Interviewer: The target is an ABM domain-containing protein, with this sequence: MIHVIATIELHAGQRDAFLGEFRKIVAPVLAEPGCLEYGPTLDTVTDIGAQLPARADVVTIVEKWESVEHLKQHLVAPHMEAYRPKVKDMVVKTTLVILDPA

The starting binder is this nanobody: QVQLVESGGGLVQAGGSLRLSCAVSGRTASIQLSGWFRQAPGKEREFVAGINSSGSKTYVADSAKGRFTISRDNAKNSVYLQMDSLKPEDTALYYCAADQWGLLFVAEKEKYWDYWGQGTQVTVSS

Designer: All structures and binding effects here are computed predictions, not laboratory measurements.

Interviewer: Numbering each chain sequentially, how would you describe the impact of S30L/F105I in the binder?

Designer: Strongly negative, the predictions suggest, so the starting design remains our template. Binder S30, in CDR1, only grazes target V92, whereas F105, in CDR3, rests against the target's helical K72, L75 and V76. Isoleucine may cover that patch less well than a flat ring, but the mutant cannot be placed reliably, and either substitution could be responsible.

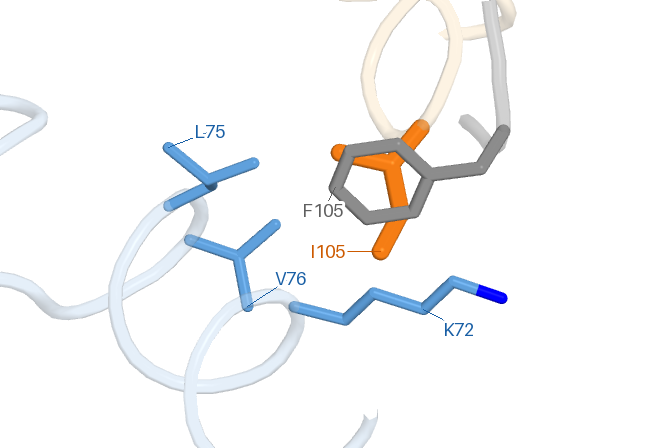
F105I beside target K72, L75 and V76, with the old side chain gray, the new one orange and target residues blue. In every panel, a dashed line is a polar contact in that particular model; the text goes by what most predictions agree on, which may be fewer bonds.

Interviewer: What happens to affinity when E110I/D114Q is introduced?

Designer: Predicted affinity rises, and both CDR3 substitutions enter the template. Binder position 110 has no lasting target contact either way, and Q114 touches target K88 more lightly than aspartate does. Binder W101 gains target V87, while binder Y115 loses target K88. Two negative charges are gone, but the contacts don't clearly explain the gain.

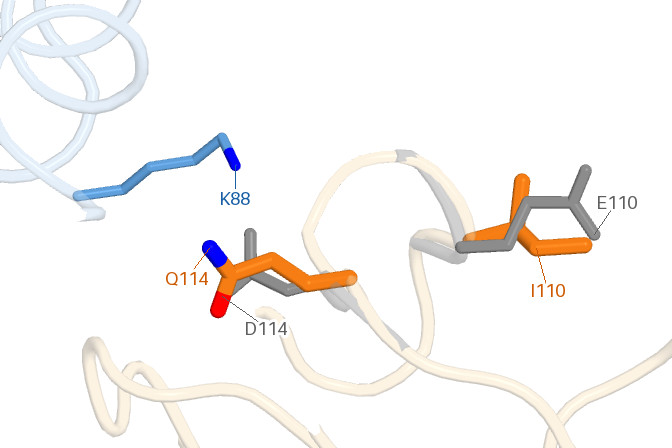
E110I/D114Q with target K88.

Interviewer: Estimate whether A29Q improves, impairs or maintains binding.

Designer: It is expected to maintain binding, so the template keeps alanine. Binder A29 brushes V92 and K93 on a target strand. Glutamine settles against that valine, apparently to little benefit.

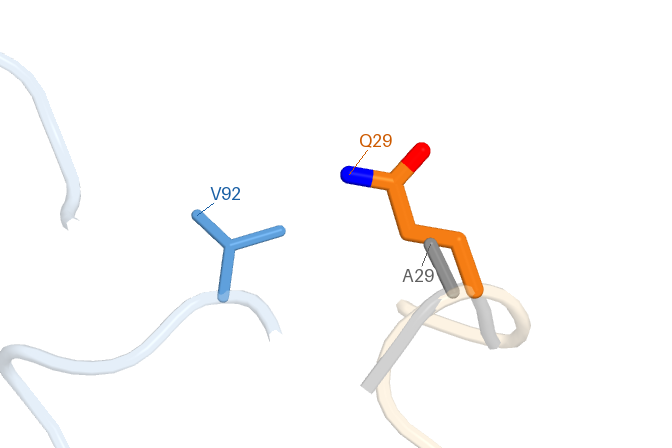
A29Q beside target V92.

Interviewer: Could you help me understand how A29L/Q32N affects recognition of the target?

Designer: Predicted recognition improves, and this mutant becomes the template. Binder L29 still only skims target V92 and K93. Binder N32, an amide one methylene shorter than glutamine, keeps the hydrogen bond to the backbone of target T94. These similar contacts reveal neither the reason nor which substitution helps.

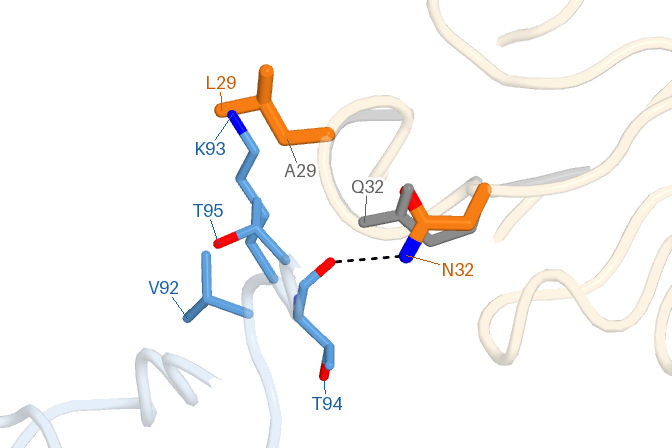
A29L/Q32N with target V92, K93, T94 and T95.

Interviewer: Judge the L29Y mutant: does binding drop?

Designer: No, predicted binding climbs, and Y29 joins the template. Where leucine makes glancing contact, tyrosine lies against target E9, V92 and K93, hydrogen bonds to E9 and forms a backbone hydrogen bond with K93. Binder N32 also gains packing and a hydrogen bond with that lysine. Tyrosine probably suits these strands because its ring covers nonpolar surface while its hydroxyl can reach a carboxylate.

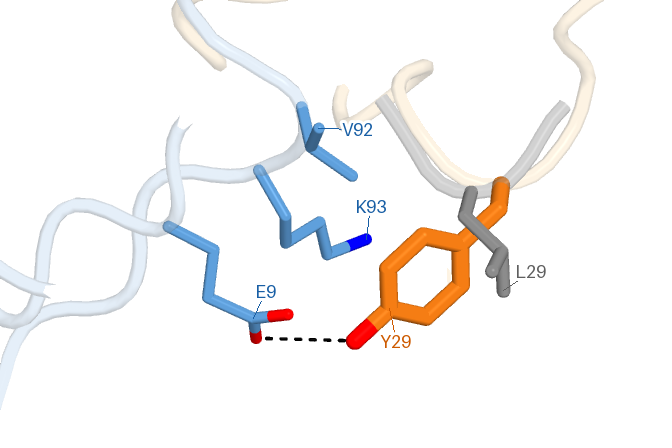
L29Y beside target E9, V92 and K93.

Interviewer: How would you describe the impact of S30Q/S54D?

Designer: Negative, by prediction, so neither is kept. Binder S30 lightly touches target V92 and K93, while Q30 hydrogen bonds to the backbone of target V91. However, binder R27 loses its hydrogen bond to target H11, and binder Y29 loses those to target E9 and K93, though it now leans on H11. Position 54, in CDR2, makes no stable contact before or after.

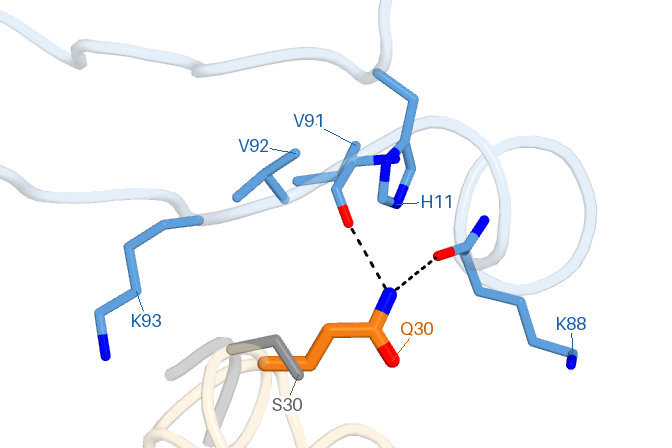
S30Q with target H11, K88, V91, V92 and K93.

Interviewer: What happens to affinity with S30Q/E108Y?

Designer: Computed affinity falls sharply, and the template stands. Binder Q30 again reaches the backbone of target V91, and the same hydrogen bonds from binder R27 and Y29 disappear. Neither residue at CDR3 position 108 engages the target steadily, so the contacts don't explain why this pair fares worse than the previous one.

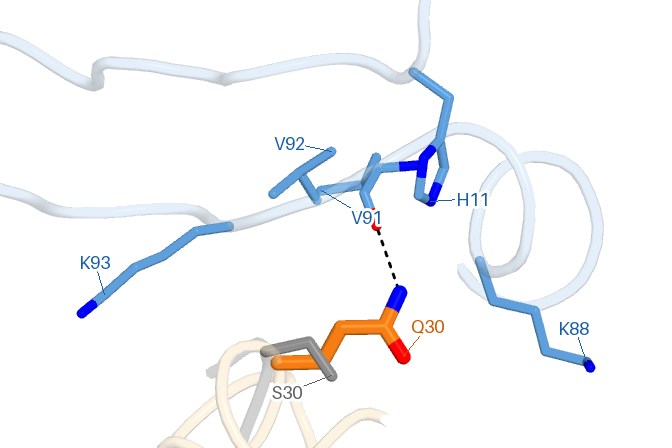
S30Q near target H11, V91, V92 and K93.

Interviewer: Would you expect Y29S/W101M to improve, impair or maintain binding?

Designer: I expect it to impair binding severely, so both are left out. Binder S29 merely brushes target V92 and K93, without tyrosine's hydrogen bonds, and binder N32 lets go of that lysine. Binder W101 spans target R84, V87, K88 and V91, of which methionine retains only R84. Both aromatic rings plausibly matter, though their shares can't be separated here.

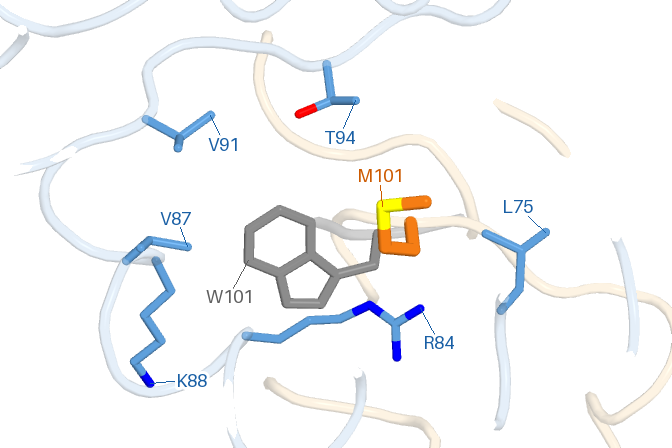
W101M with target residues including R84, V87, K88 and V91.

Interviewer: I wonder how Q100E/L103S affects recognition.

Designer: Predicted recognition suffers greatly, leaving the template unchanged. Binder Q100 rests on target K88 and hydrogen bonds to its backbone, while binder L103 meets target L75. Glutamate lacks the amide's hydrogen bond donor, and serine lacks leucine's hydrophobic bulk. Either could matter, but the mutant has no dependable bound arrangement to inspect.

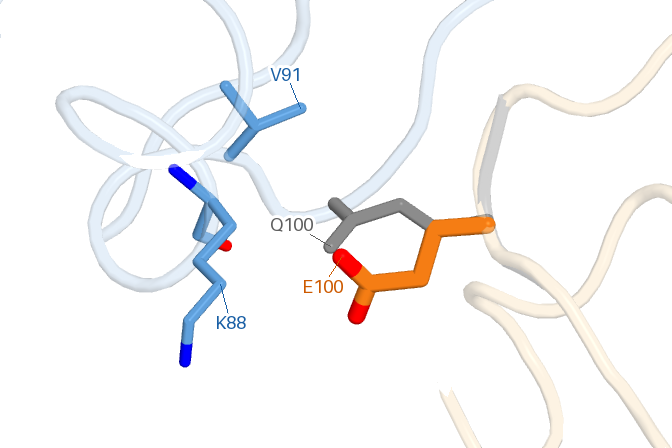
Q100E laid onto the template's pose, beside target K88 and V91.

Interviewer: Judge S30Q alone: does binding drop?

Designer: Yes, predicted binding drops steeply, so serine stays. In place of serine's light touch, binder Q30 bonds to the backbone of target V91 and presses on V92. Yet binder R27 loses its hydrogen bond to target H11, and binder Y29 loses its bond to target E9 and its packing against K93. Glutamine is enough to do harm, perhaps because this position tolerates bulk poorly.

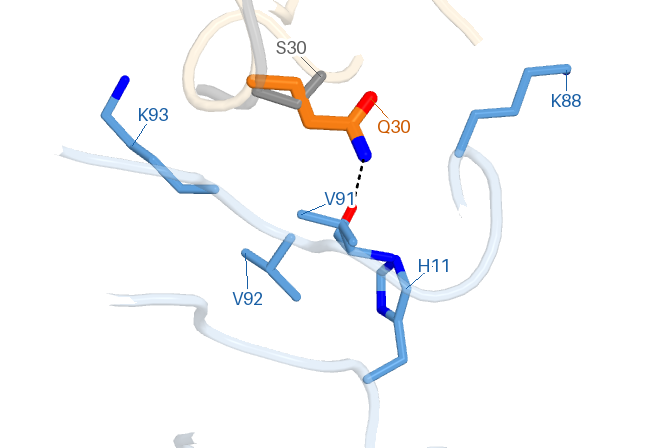
S30Q alongside target H11, V91, V92 and K93.

Interviewer: How would you describe the impact of R27Q/S30R?

Designer: Strongly negative in the predictions, and neither is adopted. Binder Q27 gives up arginine's hydrogen bond to target H11. Binder R30 reaches beyond serine to bond with the backbone of target K88, but binder Y29 loses its bond to target E9, and both Y29 and N32 lose packing against target K93. Once more, a new bond accompanies losses next door.

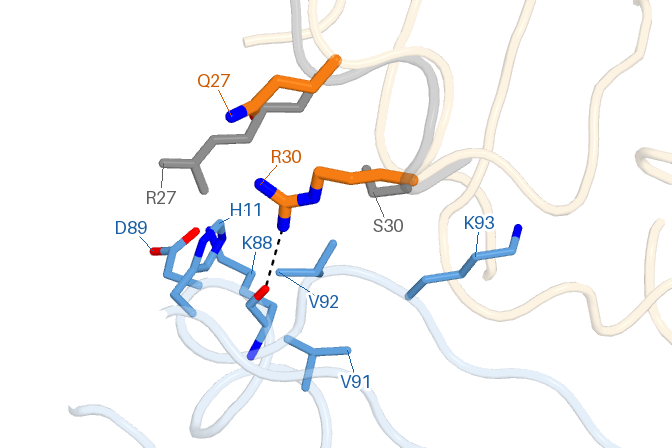
R27Q/S30R with target residues including H11, K88 and K93.

Interviewer: What happens to affinity when Q100W/Y112W is introduced?

Designer: Modelled affinity falls, so the template holds. Binder W100 trades glutamine's hydrogen bond for packing against target R84, K88 and V91. Binder W101 loses target V87, K88 and V91 and picks up M80, suggesting that the adjacent tryptophans compete for space. Binder W112 keeps target V76 and E81 and adds R84, but lacks tyrosine's hydrogen bond to E81. A new salt bridge from binder D99 to target R84 apparently can't compensate.

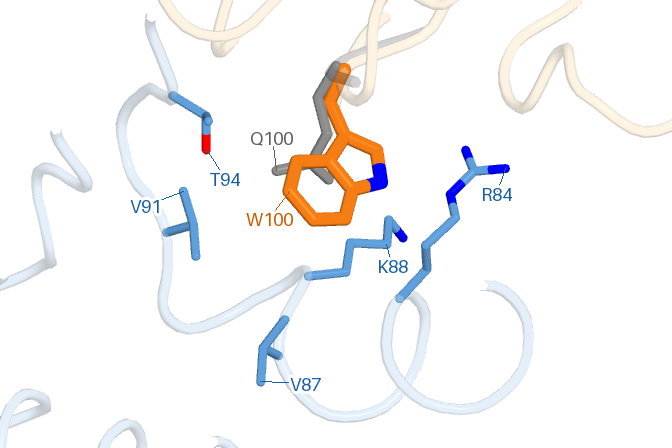
Q100W beside target R84, V87, K88, V91 and T94.

Interviewer: Estimate whether S30E/V106L improves, impairs or maintains binding.

Designer: It is predicted to impair binding badly, and is set aside. Unlike serine, binder E30 hydrogen bonds to target H11 and sits firmly against V92. Binder L106 contacts target V76 as valine does, but binder F105 and Y112 both lose that residue. Leucine may crowd them away, although position 30 is also suspect.

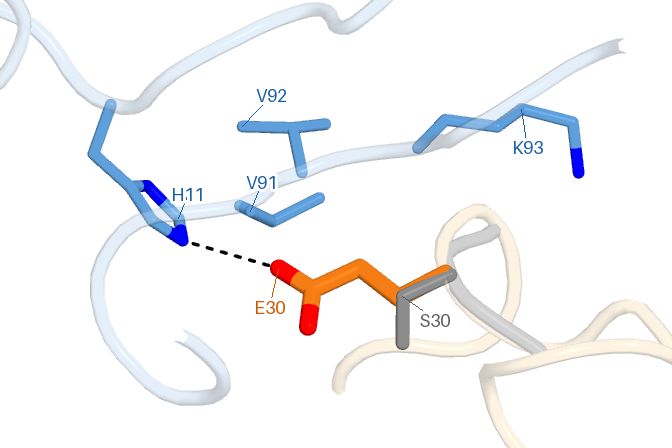
S30E with target H11, V91, V92 and K93.

Interviewer: Help me understand what Y29L/Y112W does to recognition.

Designer: Computed recognition suffers heavily, so both tyrosines stay. Binder L29 returns to skimming target V92 and K93, losing E9, and binder N32 releases target K93. Binder W112 still covers target V76 and E81, but without the hydrogen bond. Undoing L29Y probably explains part of the decline, and Y112W may add to it.

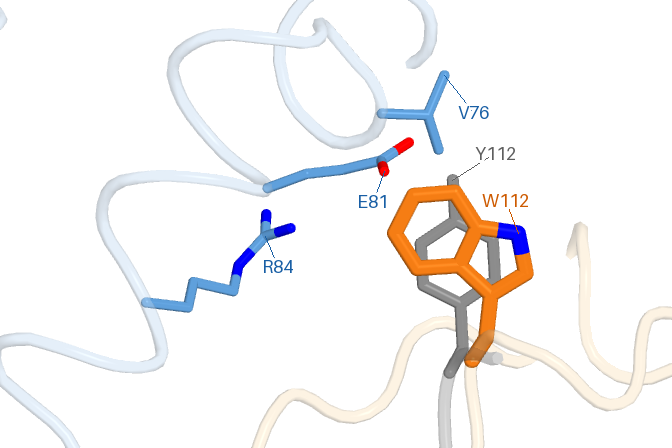
Y112W beside target V76, E81 and R84.

Interviewer: Judge the F105I/Y112T mutant: does binding drop?

Designer: Yes, predicted binding drops a long way, and the template is retained. Binder F105 covers target K72, L75 and V76, while binder Y112 covers target V76 and bonds to E81. Smaller, branched side chains may fail to span this helical surface, but no trustworthy complex emerges to confirm that.

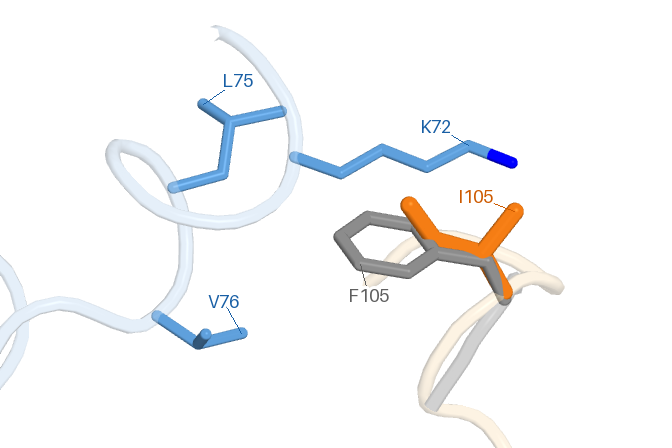
F105I laid onto the template's pose, with target K72, L75 and V76.

Interviewer: How would you describe the impact of N32S/F105S?

Designer: Very negative, as computed, so neither is carried forward. Binder N32 hydrogen bonds to target K93 and the T94 backbone, which serine may be too short to reach. At binder position 105, serine offers little to replace the ring against target K72, L75 and V76. The mutant's placement is uncertain, so both explanations are tentative.

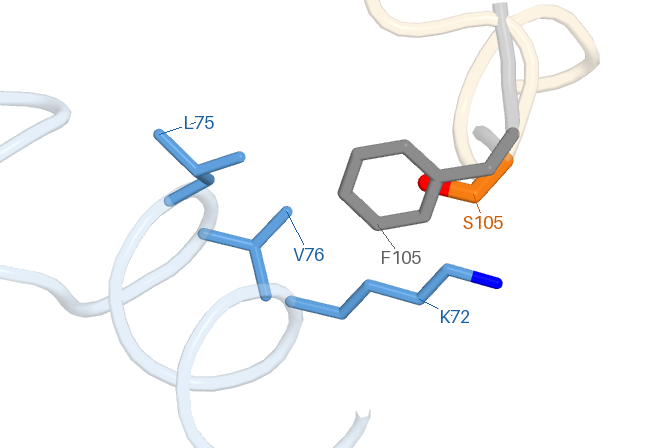
F105S laid onto the template's pose, with target K72, L75 and V76.

Interviewer: Which design is best overall?

Designer: The one carrying A29Y/Q32N/E110I/D114Q, which has a confidently modelled interface and is predicted to bind far better than the start. Its sequence is: QVQLVESGGGLVQAGGSLRLSCAVSGRTYSINLSGWFRQAPGKEREFVAGINSSGSKTYVADSAKGRFTISRDNAKNSVYLQMDSLKPEDTALYYCAADQWGLLFVAEKIKYWQYWGQGTQVTVSS

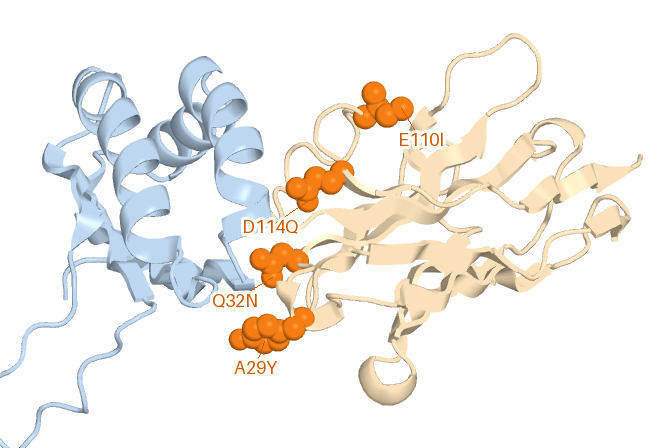
The final complex, with the target pale blue, the binder pale orange and side chains that differ from the start as orange spheres.

Interviewer: What does this target want from a binder?

Designer: Along the target's strands, the predictions favor an aromatic ring with a hydroxyl at binder position 29, facing target E9, V92 and K93. Beside it sit a short amide at 32 for target K93 and T94, and arginine at 27 for target H11.

Along the helices, they favor keeping CDR3's broad hydrophobic face: binder W101 against target R84, V87 and K88, and binder L103, F105, V106 and Y112 around target L75 and V76. Polar links complete it, with binder Q100 bonding to target K88's backbone, and target E81 taking a salt bridge from binder K111 and a hydrogen bond from binder Y112. E110I/D114Q is favored as a pair, for unclear reasons.

The predictions discourage enlarging binder S30, shrinking the interface aromatics, or adding bulk at 100 and 106, although most of that evidence comes from paired substitutions. Above all, they discourage gaining a contact at the expense of those its neighbours already make.